Biochemist: The target is a type II toxin-antitoxin system RelE/ParE family toxin from Labrys: MTTRYEIFFRLNARSDLLSIYKHIAKAVAPKTAGSFVLGIEEFCRGLTQFPQRGIVRPGMRPGTRLAFYRRQVTISYFIDEENKRIVILEILGKGRDFEAALGIKNKNG

The starting nanobody, numbered sequentially, is: EVQLVESGGGVVQPGGSLRLSCVASRITLSDSFMAWYRQTPGNQRDWLATIFDPGTALYADSVKGRFTVSRDNAKNTVYLQMNSLRPEDTALYYCRDQLLGYWGQGTLVTVSS

The predicted pose of the binder on its target:
Amino acid sequence: MTTRYEIFFRLNARSDLLSIYKHIAKAVAPKTAGSFVLGIEEFCRGLTQFPQRGIVRPGMRPGTRLAFYRRQVTISYFIDEENKRIVILEILGKGRDFEAALGIKNKNG
Amino acid sequence: EVQLVESGGGVVQPGGSLRLSCVASRITLSDSFMAWYRQTPGNQRDWLATIFDPGTALYADSVKGRFTVSRDNAKNTVYLQMNSLRPEDTALYYCRDQLLGYWGQGTLVTVSS
């Protein structure tokens, strides 16, 4: 039985999602941007089922884990055992990576 | 600290309408994804809708076509217009900043004859 955690988005992670929304809304469409951002949020909340599934890489701050949404978005987080929270630190990706994750064909260029 | 205060709940007959309000403090709604959830007896809180900007919202299938979310940035207020209400819409309704995760006390909607 998995321990129940709550998800907490730090201010930087919230700003990252706003930036992702704005980028996709301009590049594709606002509803597409909304669906993508809600997909990221839902993925993050799903970490509560298996909080330790994220990977640890050499050189990262101790305790920081990475999870990957659609191989295009990197989510860094740590597990705050004292408060039973998964703290989302950053949500990073590139514009082309978002378009690939959405299955959107590039214009001829 | 973020405060979200829901209001507008009440008792209504099936087929009726209600408009819920959510007044936010300590956040700027134009930079927020605001959402409505509802909770029936038990611990399940169901997502209903998220508004991303004045012209863009997404809805759960269970409420599409009956519920409309909107916001007034000048009043820092989010609205949920609920039409064609059914007994299964009876629940405690919460607004939420989608990401920050704060819950208010909620506003109770009871749909019954």

Structural biologist: Every structure and outcome here comes from computation, and none is measured in an assay.

Biochemist: The first variant has glutamate in place of Thr50 and tyrosine in place of Gln98. Both original residues touch target Leu38, and Gln98 has a backbone hydrogen bond to target Arg45. Is that bad news for binding?

Structural biologist: Yes, predicted binding suffers badly, and no reliable pose emerges. A charge or a bulky ring beside hydrophobic Leu38 could be responsible.

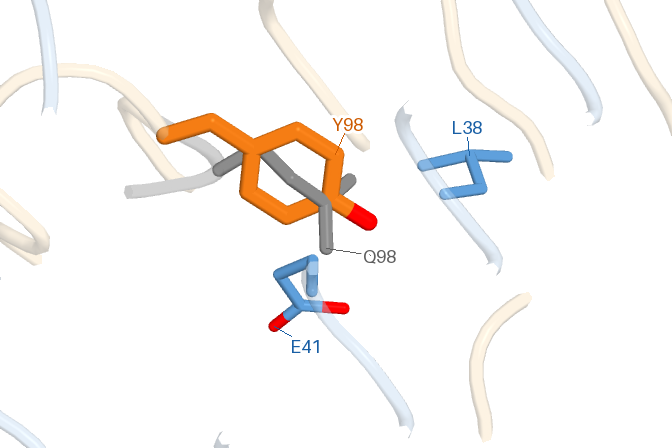
Tyrosine (orange) in place of Gln98 (gray), overlaid on the earlier pose, with target Leu38 and Glu41 (blue). Each close-up shows one of several predicted models, with close polar atoms joined by dashes; the text counts only contacts that most of the models share.

Biochemist: Take tyrosine in place of Asp31, whose backbone hydrogen-bonds to target Arg14, and leucine in place of Asp53, which grazes target Tyr21. Would this variant bind less well?

Structural biologist: Yes, far less well in the prediction. Leu53 meets target Leu18 and Tyr21, but Tyr31 finds no lasting partner. Losing the Arg14 bond may outweigh the added contacts.

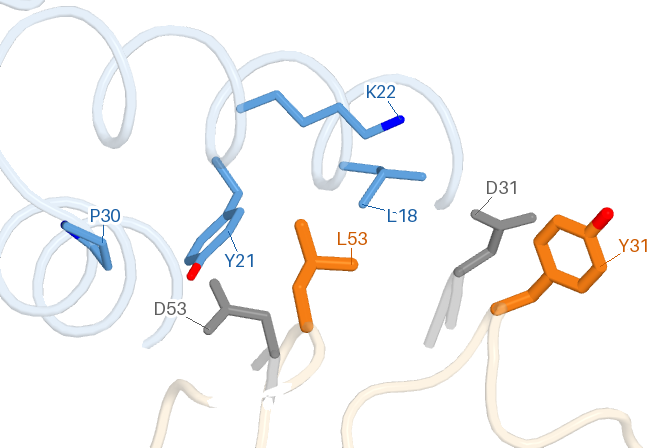
Leucine in place of Asp53 and tyrosine in place of Asp31, with target Leu18 and Tyr21.

Biochemist: In CDR3, Gln98 contacts target Leu38 and Arg45, and Leu100 rests against target Arg14. Does leucine in place of Gln98, with glycine in place of Leu100, tighten or loosen the complex?

Structural biologist: It tightens the modelled complex, and this becomes the working design. Leu98 lies against target Leu38 and Glu41, while Gly100 only brushes Arg14. Leucine probably suits those neighbors' hydrocarbon portions, though either replacement could supply the gain.

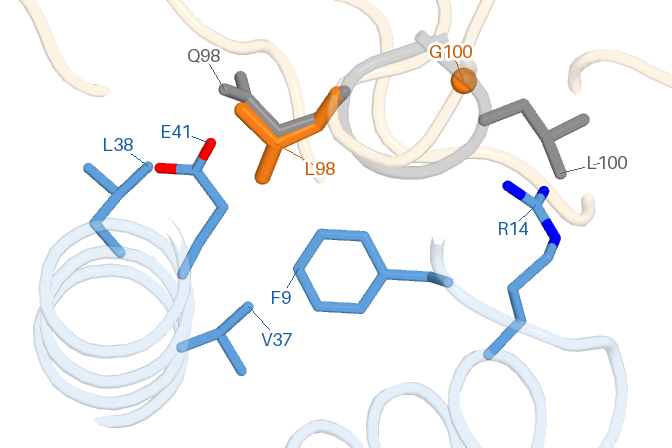
Leucine in place of Gln98 and glycine in place of Leu100, with target Arg14, Leu38 and Glu41.

Biochemist: Phe52 in CDR2 covers target Tyr21, Gly34, Val37 and Leu38, and Arg96 sits near the like charge of target Arg45. Does serine in place of Phe52, with glutamate in place of Arg96, gain affinity?

Structural biologist: No, predicted affinity drops sharply, with no trustworthy pose. The charge reversal looks attractive, but removing the ring probably leaves a hydrophobic patch uncovered.

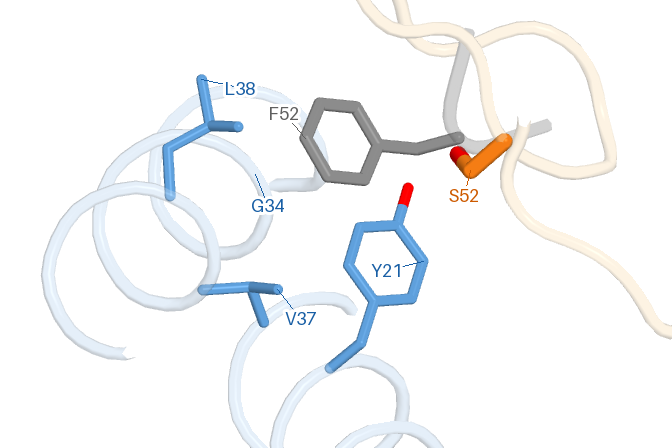
Serine in place of Phe52, overlaid on the earlier pose, with target Tyr21, Gly34, Val37 and Leu38.

Biochemist: In CDR1, Asp31 now grazes target Leu18, and Phe33 contacts target Leu18, Tyr21 and Val37. Is asparagine in place of Asp31, with tryptophan in place of Phe33, bad news?

Structural biologist: Yes, predicted binding suffers. Asn31 has no stable contact. Trp33 adds target Leu17, but binder Asp97 loses its salt bridge to target Arg14, so the larger ring may be displacing CDR3.

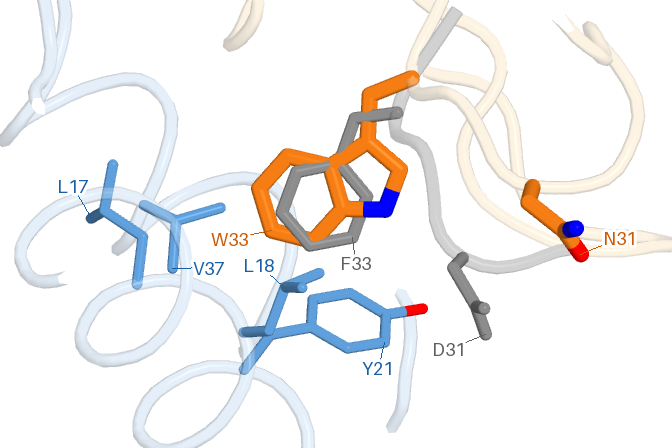
Tryptophan in place of Phe33 and asparagine in place of Asp31, with target Leu17, Leu18, Tyr21 and Val37.

Biochemist: Consider tyrosine in place of Ser32, threonine in place of Asp97 and phenylalanine in place of Leu98. Ser32 skims target Arg14, Asp97 pairs with it, and Leu98 touches target Leu38 and Glu41. Would this bind less well?

Structural biologist: Yes, it is predicted to bind less well. Tyr32 and Thr97 hold no persistent contacts, and Phe98 reaches target Val37 as binder Phe33 loses it. The missing salt bridge is a plausible cost.

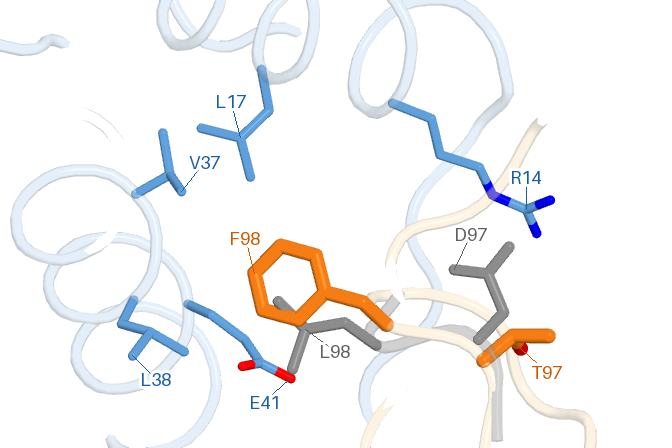
Phenylalanine in place of Leu98 and threonine in place of Asp97, with target Arg14, Val37, Leu38 and Glu41.

Biochemist: Phe52 covers the target patch around Gly34, and Leu99 contacts target Phe9, Arg14 and Leu17. Does leucine in place of Phe52, with lysine in place of Leu99, tighten or loosen things?

Structural biologist: It greatly loosens the modelled complex, leaving the pose uncertain. Lysine would bring positive charge into a greasy site beside an arginine, and leucine may cover less than the ring does.

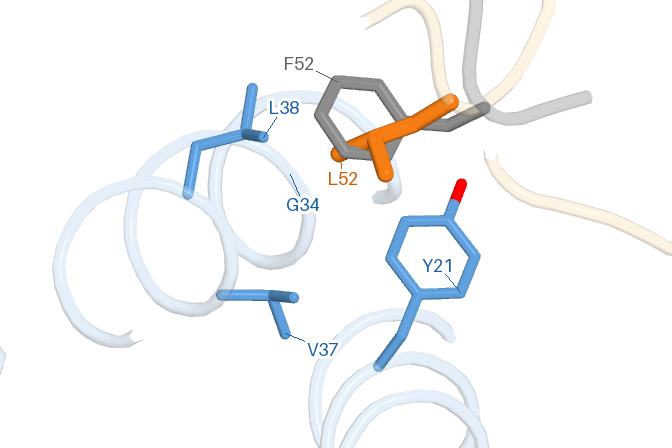
Leucine in place of Phe52, with target Tyr21, Gly34, Val37 and Leu38.

Biochemist: Asp53 now hydrogen-bonds to target Tyr21, and Asp97 pairs with target Arg14. Does tyrosine in place of Asp53, with histidine in place of Asp97, improve affinity?

Structural biologist: No, it reduces predicted affinity. Tyr53 reaches target Leu18 and Lys22 and bonds to Tyr21 through its backbone, but His97 hardly meets Arg14, and framework Trp47 leaves target Leu38. Again, extra packing seems not to repay a lost salt bridge.

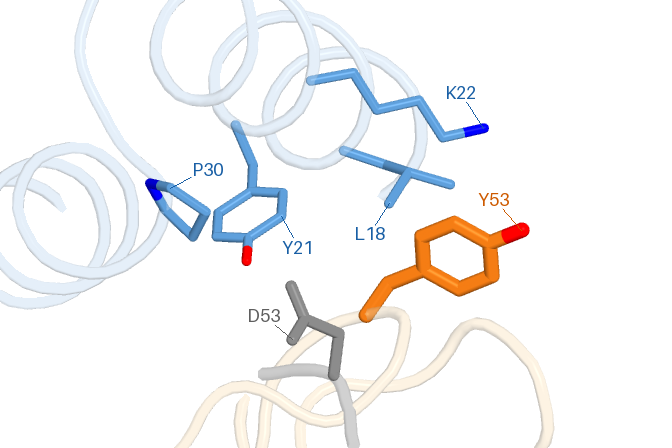
Tyrosine in place of Asp53, with target Leu18, Tyr21 and Lys22.

Biochemist: What about methionine in place of Leu99, which touches target Phe9, Arg14 and Leu17, and valine in place of Tyr102, which has no regular partner? Bad news?

Structural biologist: No, good news: predicted binding rises, and both enter the working design. Met99 keeps the same neighbors, Val102 stays unengaged, and the backbone of binder Gly100 gains a hydrogen bond to target Arg45. The loop may settle better, through either replacement.

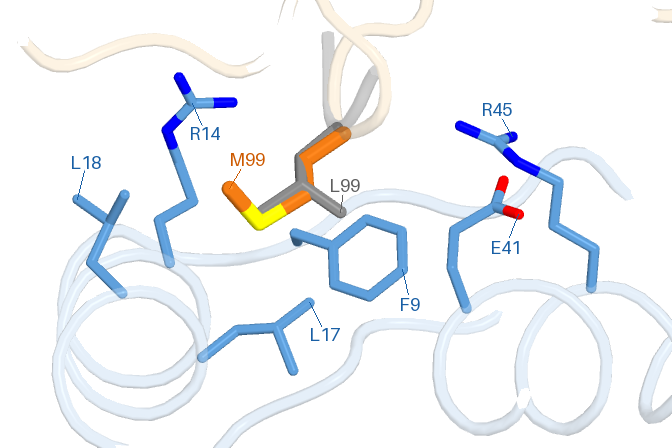
Methionine in place of Leu99, with target Phe9, Arg14, Leu17 and Arg45.

Biochemist: Now proline in place of Phe52, which spans target Tyr21, Gly34, Val37 and Leu38, and serine in place of Thr56, which touches target Pro30. Would that bind less well?

Structural biologist: Yes, far less well by prediction, with no dependable placement. Proline removes the aromatic surface and may also distort CDR2.

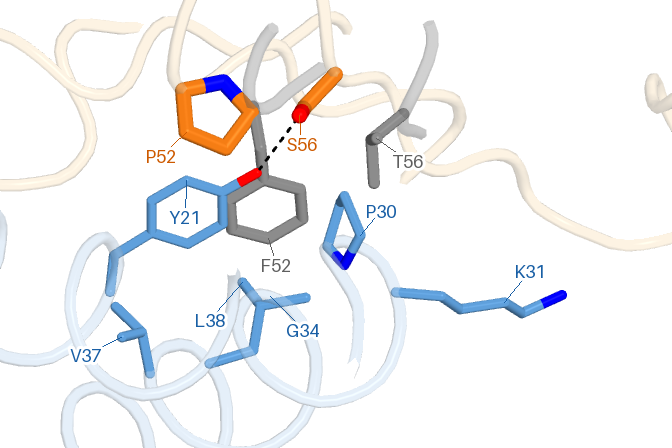
Proline in place of Phe52 and serine in place of Thr56, with target Tyr21, Pro30, Gly34 and Leu38.

Biochemist: Leu58 lies along target Lys31, Gly34, Ser35 and Leu38, and Met99 against target Phe9, Arg14 and Leu17. Does isoleucine in place of Leu58, with aspartate in place of Met99, tighten or loosen the complex?

Structural biologist: It loosens the computed complex severely, and the pose is unresolved. Even with Arg14 nearby, burying a carboxylate against Phe9 and Leu17 is probably costly.

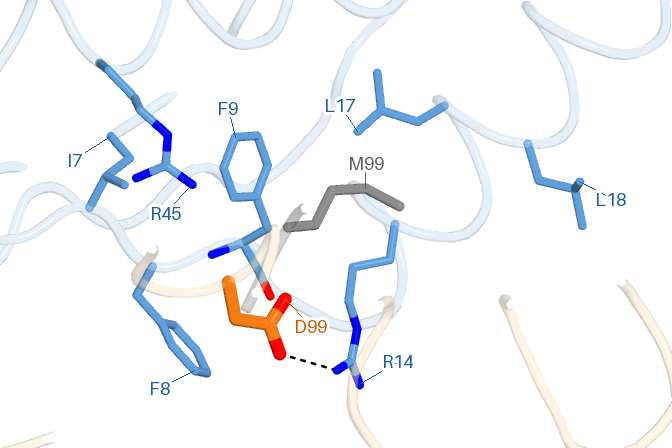
Aspartate in place of Met99, with target Phe9, Arg14 and Leu17.

Biochemist: Phe33 meets target Leu18, Tyr21 and Val37, while Leu98 meets target Leu38, Glu41 and, by its backbone, Arg45. Is arginine in place of Phe33, with isoleucine in place of Leu98, an affinity gain?

Structural biologist: No, expected affinity falls steeply, and no convincing arrangement appears. Arginine's charge likely suits that hydrophobic patch poorly, and isoleucine's branching may add strain.

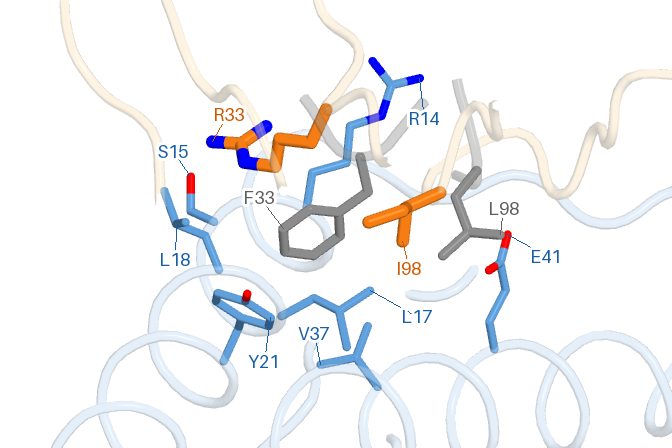
Arginine in place of Phe33 and isoleucine in place of Leu98, with target Leu18, Tyr21, Val37 and Glu41.

Biochemist: Take asparagine in place of Thr28, leucine in place of Met99 and asparagine in place of Gly101. Thr28 has no settled contact, Met99 touches target Phe9, Arg14 and Leu17, and Gly101 grazes target Glu6. Does binding suffer?

Structural biologist: No, predicted binding rises, and this becomes the working design. Asn101 rests on Glu6 and hydrogen-bonds to target Arg45 and the backbone of target Ile7. Leu99 adds target Glu41 and a backbone bond to Arg14, while Asn28 stays free. Asn101's amide plausibly helps by engaging the target strand, but its effect isn't isolated.

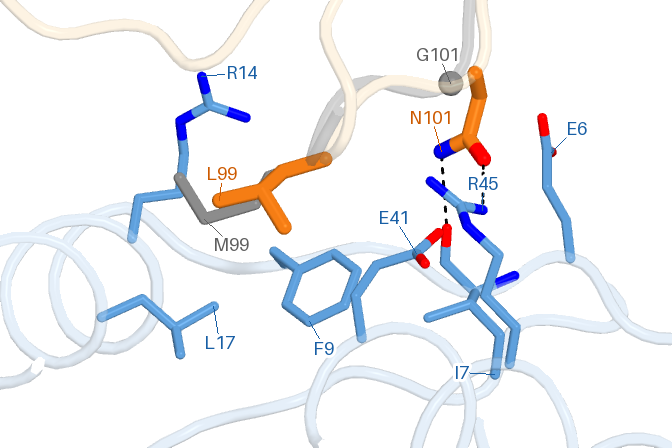
Leucine in place of Met99 and asparagine in place of Gly101, with target Glu6, Ile7, Arg14 and Arg45.

Biochemist: Suppose tyrosine in place of Phe33, beside target Leu18, Tyr21 and Val37, and valine in place of Leu98, beside target Leu38 and Glu41. Would this bind less well?

Structural biologist: Yes, much less well, as modelled. Tyr33 hydrogen-bonds to target Leu17's backbone but loses Tyr21. Val98 and binder Trp47 both lose Leu38. The hydroxyl may shift the ring, and valine seems too short.

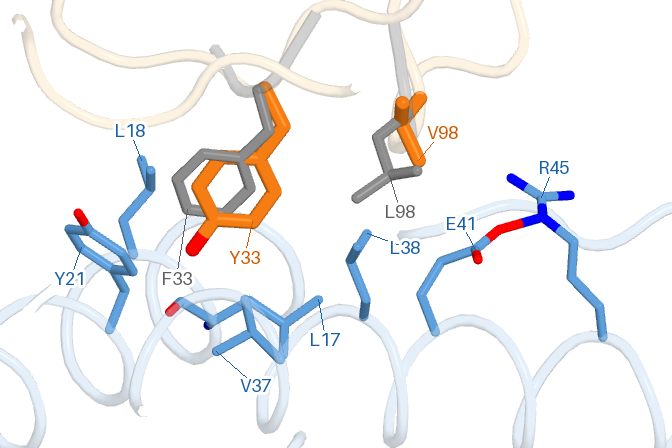
Tyrosine in place of Phe33 and valine in place of Leu98, with target Leu17, Tyr21, Leu38 and Glu41.

Biochemist: Next, arginine in place of Ser30, glutamate in place of Leu58 and phenylalanine in place of Leu98. Ser30 is unengaged, Leu58 follows the target helix from Lys31 to Leu38, and Leu98 touches target Leu38 and Glu41. Tighter or looser?

Structural biologist: Much looser in the prediction. Arg30 finds no partner and Phe98 keeps leucine's contacts, but Glu58 makes only a hydrogen bond to target Ser35. Lost hydrophobic packing along the helix is the likeliest cause.

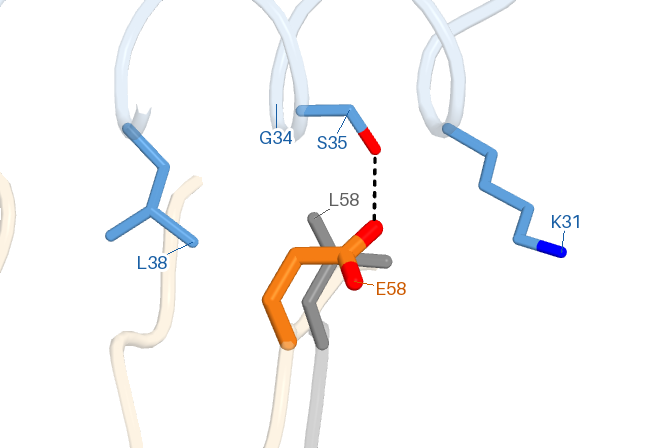
Glutamate in place of Leu58, with target Lys31, Gly34, Ser35 and Leu38.

Biochemist: How about asparagine in place of Asp97, valine in place of Leu98 and arginine in place of Leu99? That stretch pairs with target Arg14 and covers target Phe9, Leu17, Leu38 and Glu41. Does affinity improve?

Structural biologist: No, computed affinity is greatly reduced, without a credible pose. Removing a negative charge and adding a positive one beside Arg14 probably turns attraction into repulsion.

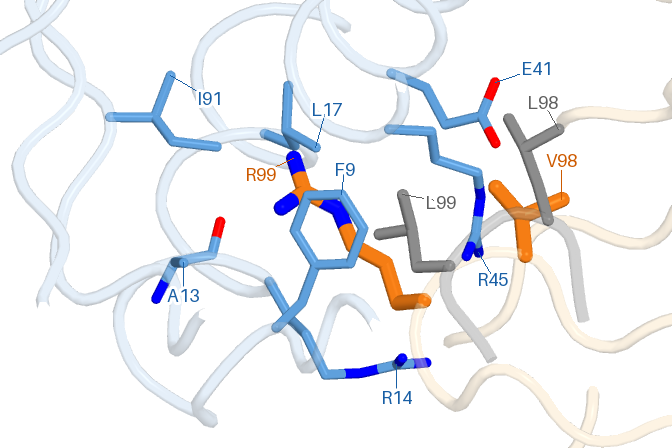
Arginine in place of Leu99 and valine in place of Leu98, overlaid on the earlier pose, with target Phe9, Arg14, Leu17 and Glu41.

Biochemist: Asp53 hydrogen-bonds to target Tyr21, and Leu98 sits against target Leu38 and Glu41. Is glycine in place of Asp53, with tryptophan in place of Leu98, bad news?

Structural biologist: Yes, predicted binding suffers heavily. Gly53 lets go, and Trp98 takes target Val37 from binder Phe33. Binder Arg96 loses a salt bridge to Glu41, and Gly100 its bond to target Arg45, suggesting that tryptophan crowds its neighbors.

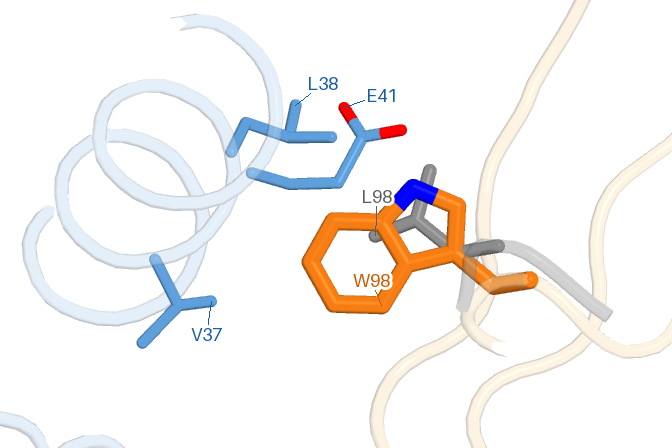
Tryptophan in place of Leu98, with target Val37, Leu38 and Glu41.

Biochemist: Phe52 and Asp53 share target Tyr21, and the ring also covers target Gly34, Val37 and Leu38. Would a variant with isoleucine in place of Phe52 and glutamine in place of Asp53 bind less well?

Structural biologist: Yes, far less well, as computed. Ile52 misses Val37, Gln53 touches Tyr21 without the hydrogen bond, and binder Phe33 and Trp47 lose contacts too. The shorter, branched isoleucine may unsettle the whole cluster.

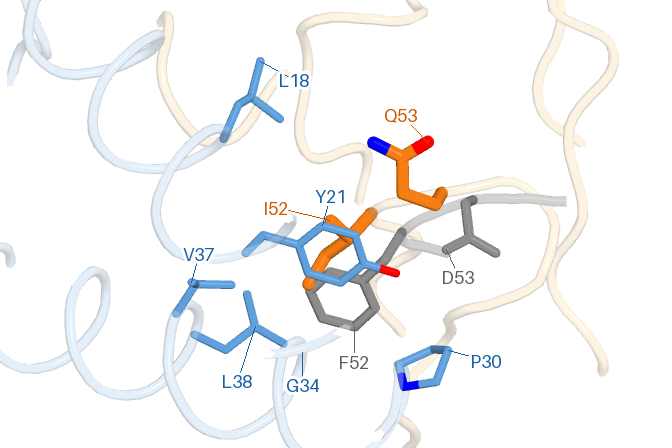
Isoleucine in place of Phe52 and glutamine in place of Asp53, with target Tyr21, Gly34, Val37 and Leu38.

Biochemist: Phe52 and Leu58 both cover target Gly34 and Leu38. Does methionine in place of Phe52, with methionine in place of Leu58, tighten or loosen the complex?

Structural biologist: Neither; modelled binding is about the same, and the working design stays. Met52 retains target Tyr21, Gly34 and Val37, though not Leu38, and Met58 keeps all of leucine's partners. Long, flexible hydrophobic chains can apparently adapt to this surface.

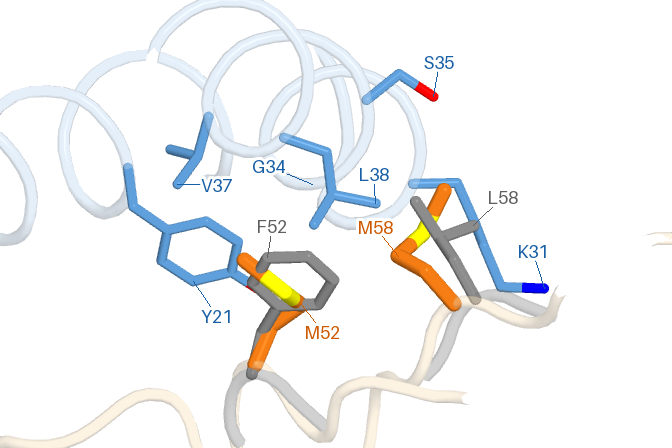
Methionine in place of both Leu58 and Phe52, with target Tyr21, Gly34, Ser35, Val37 and Leu38.

Biochemist: Which design comes out best overall?

Structural biologist: The one carrying Asn28, Leu98, Gly100, Asn101 and Val102, with Leu99 restored. It has a confidently modelled interface and is predicted to bind far better than the start: EVQLVESGGGVVQPGGSLRLSCVASRINLSDSFMAWYRQTPGNQRDWLATIFDPGTALYADSVKGRFTVSRDNAKNTVYLQMNSLRPEDTALYYCRDLLGNVWGQGTLVTVSS

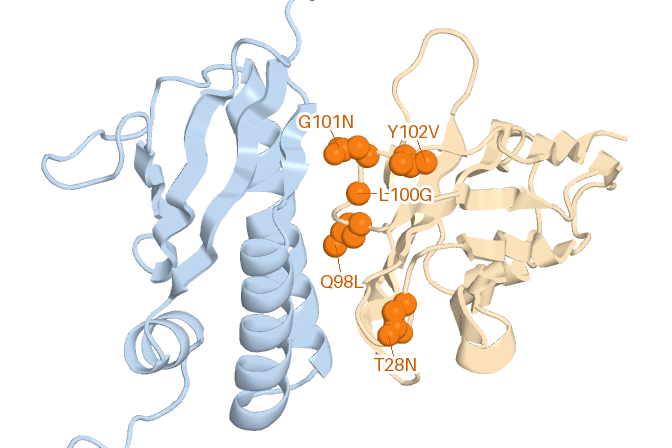
The final complex, with the target pale blue, the binder pale orange and side chains that differ from the start as orange spheres.

Biochemist: So what does this target want from a binder?

Structural biologist: The predictions favor well-fitted hydrophobic side chains against its helices: phenylalanine at binder position 33, phenylalanine at 52 and leucine at 58 (or methionine at both), Trp47, leucine at 98, and leucine or methionine at 99. Around them, they favor polar links from binder to target: Asp53 to Tyr21, Arg96 to Glu41, Asp97 to Arg14, Gly100's backbone to Arg45, and Asn101 to Ile7 and Arg45.

Because the replacements come in groups, each preference is an inference. Still, the predictions argue against charges at 33, 58 or 99, larger rings at 33, short or branched side chains at 52, aromatic or beta-branched ones at 98, and giving up Asp97's salt bridge.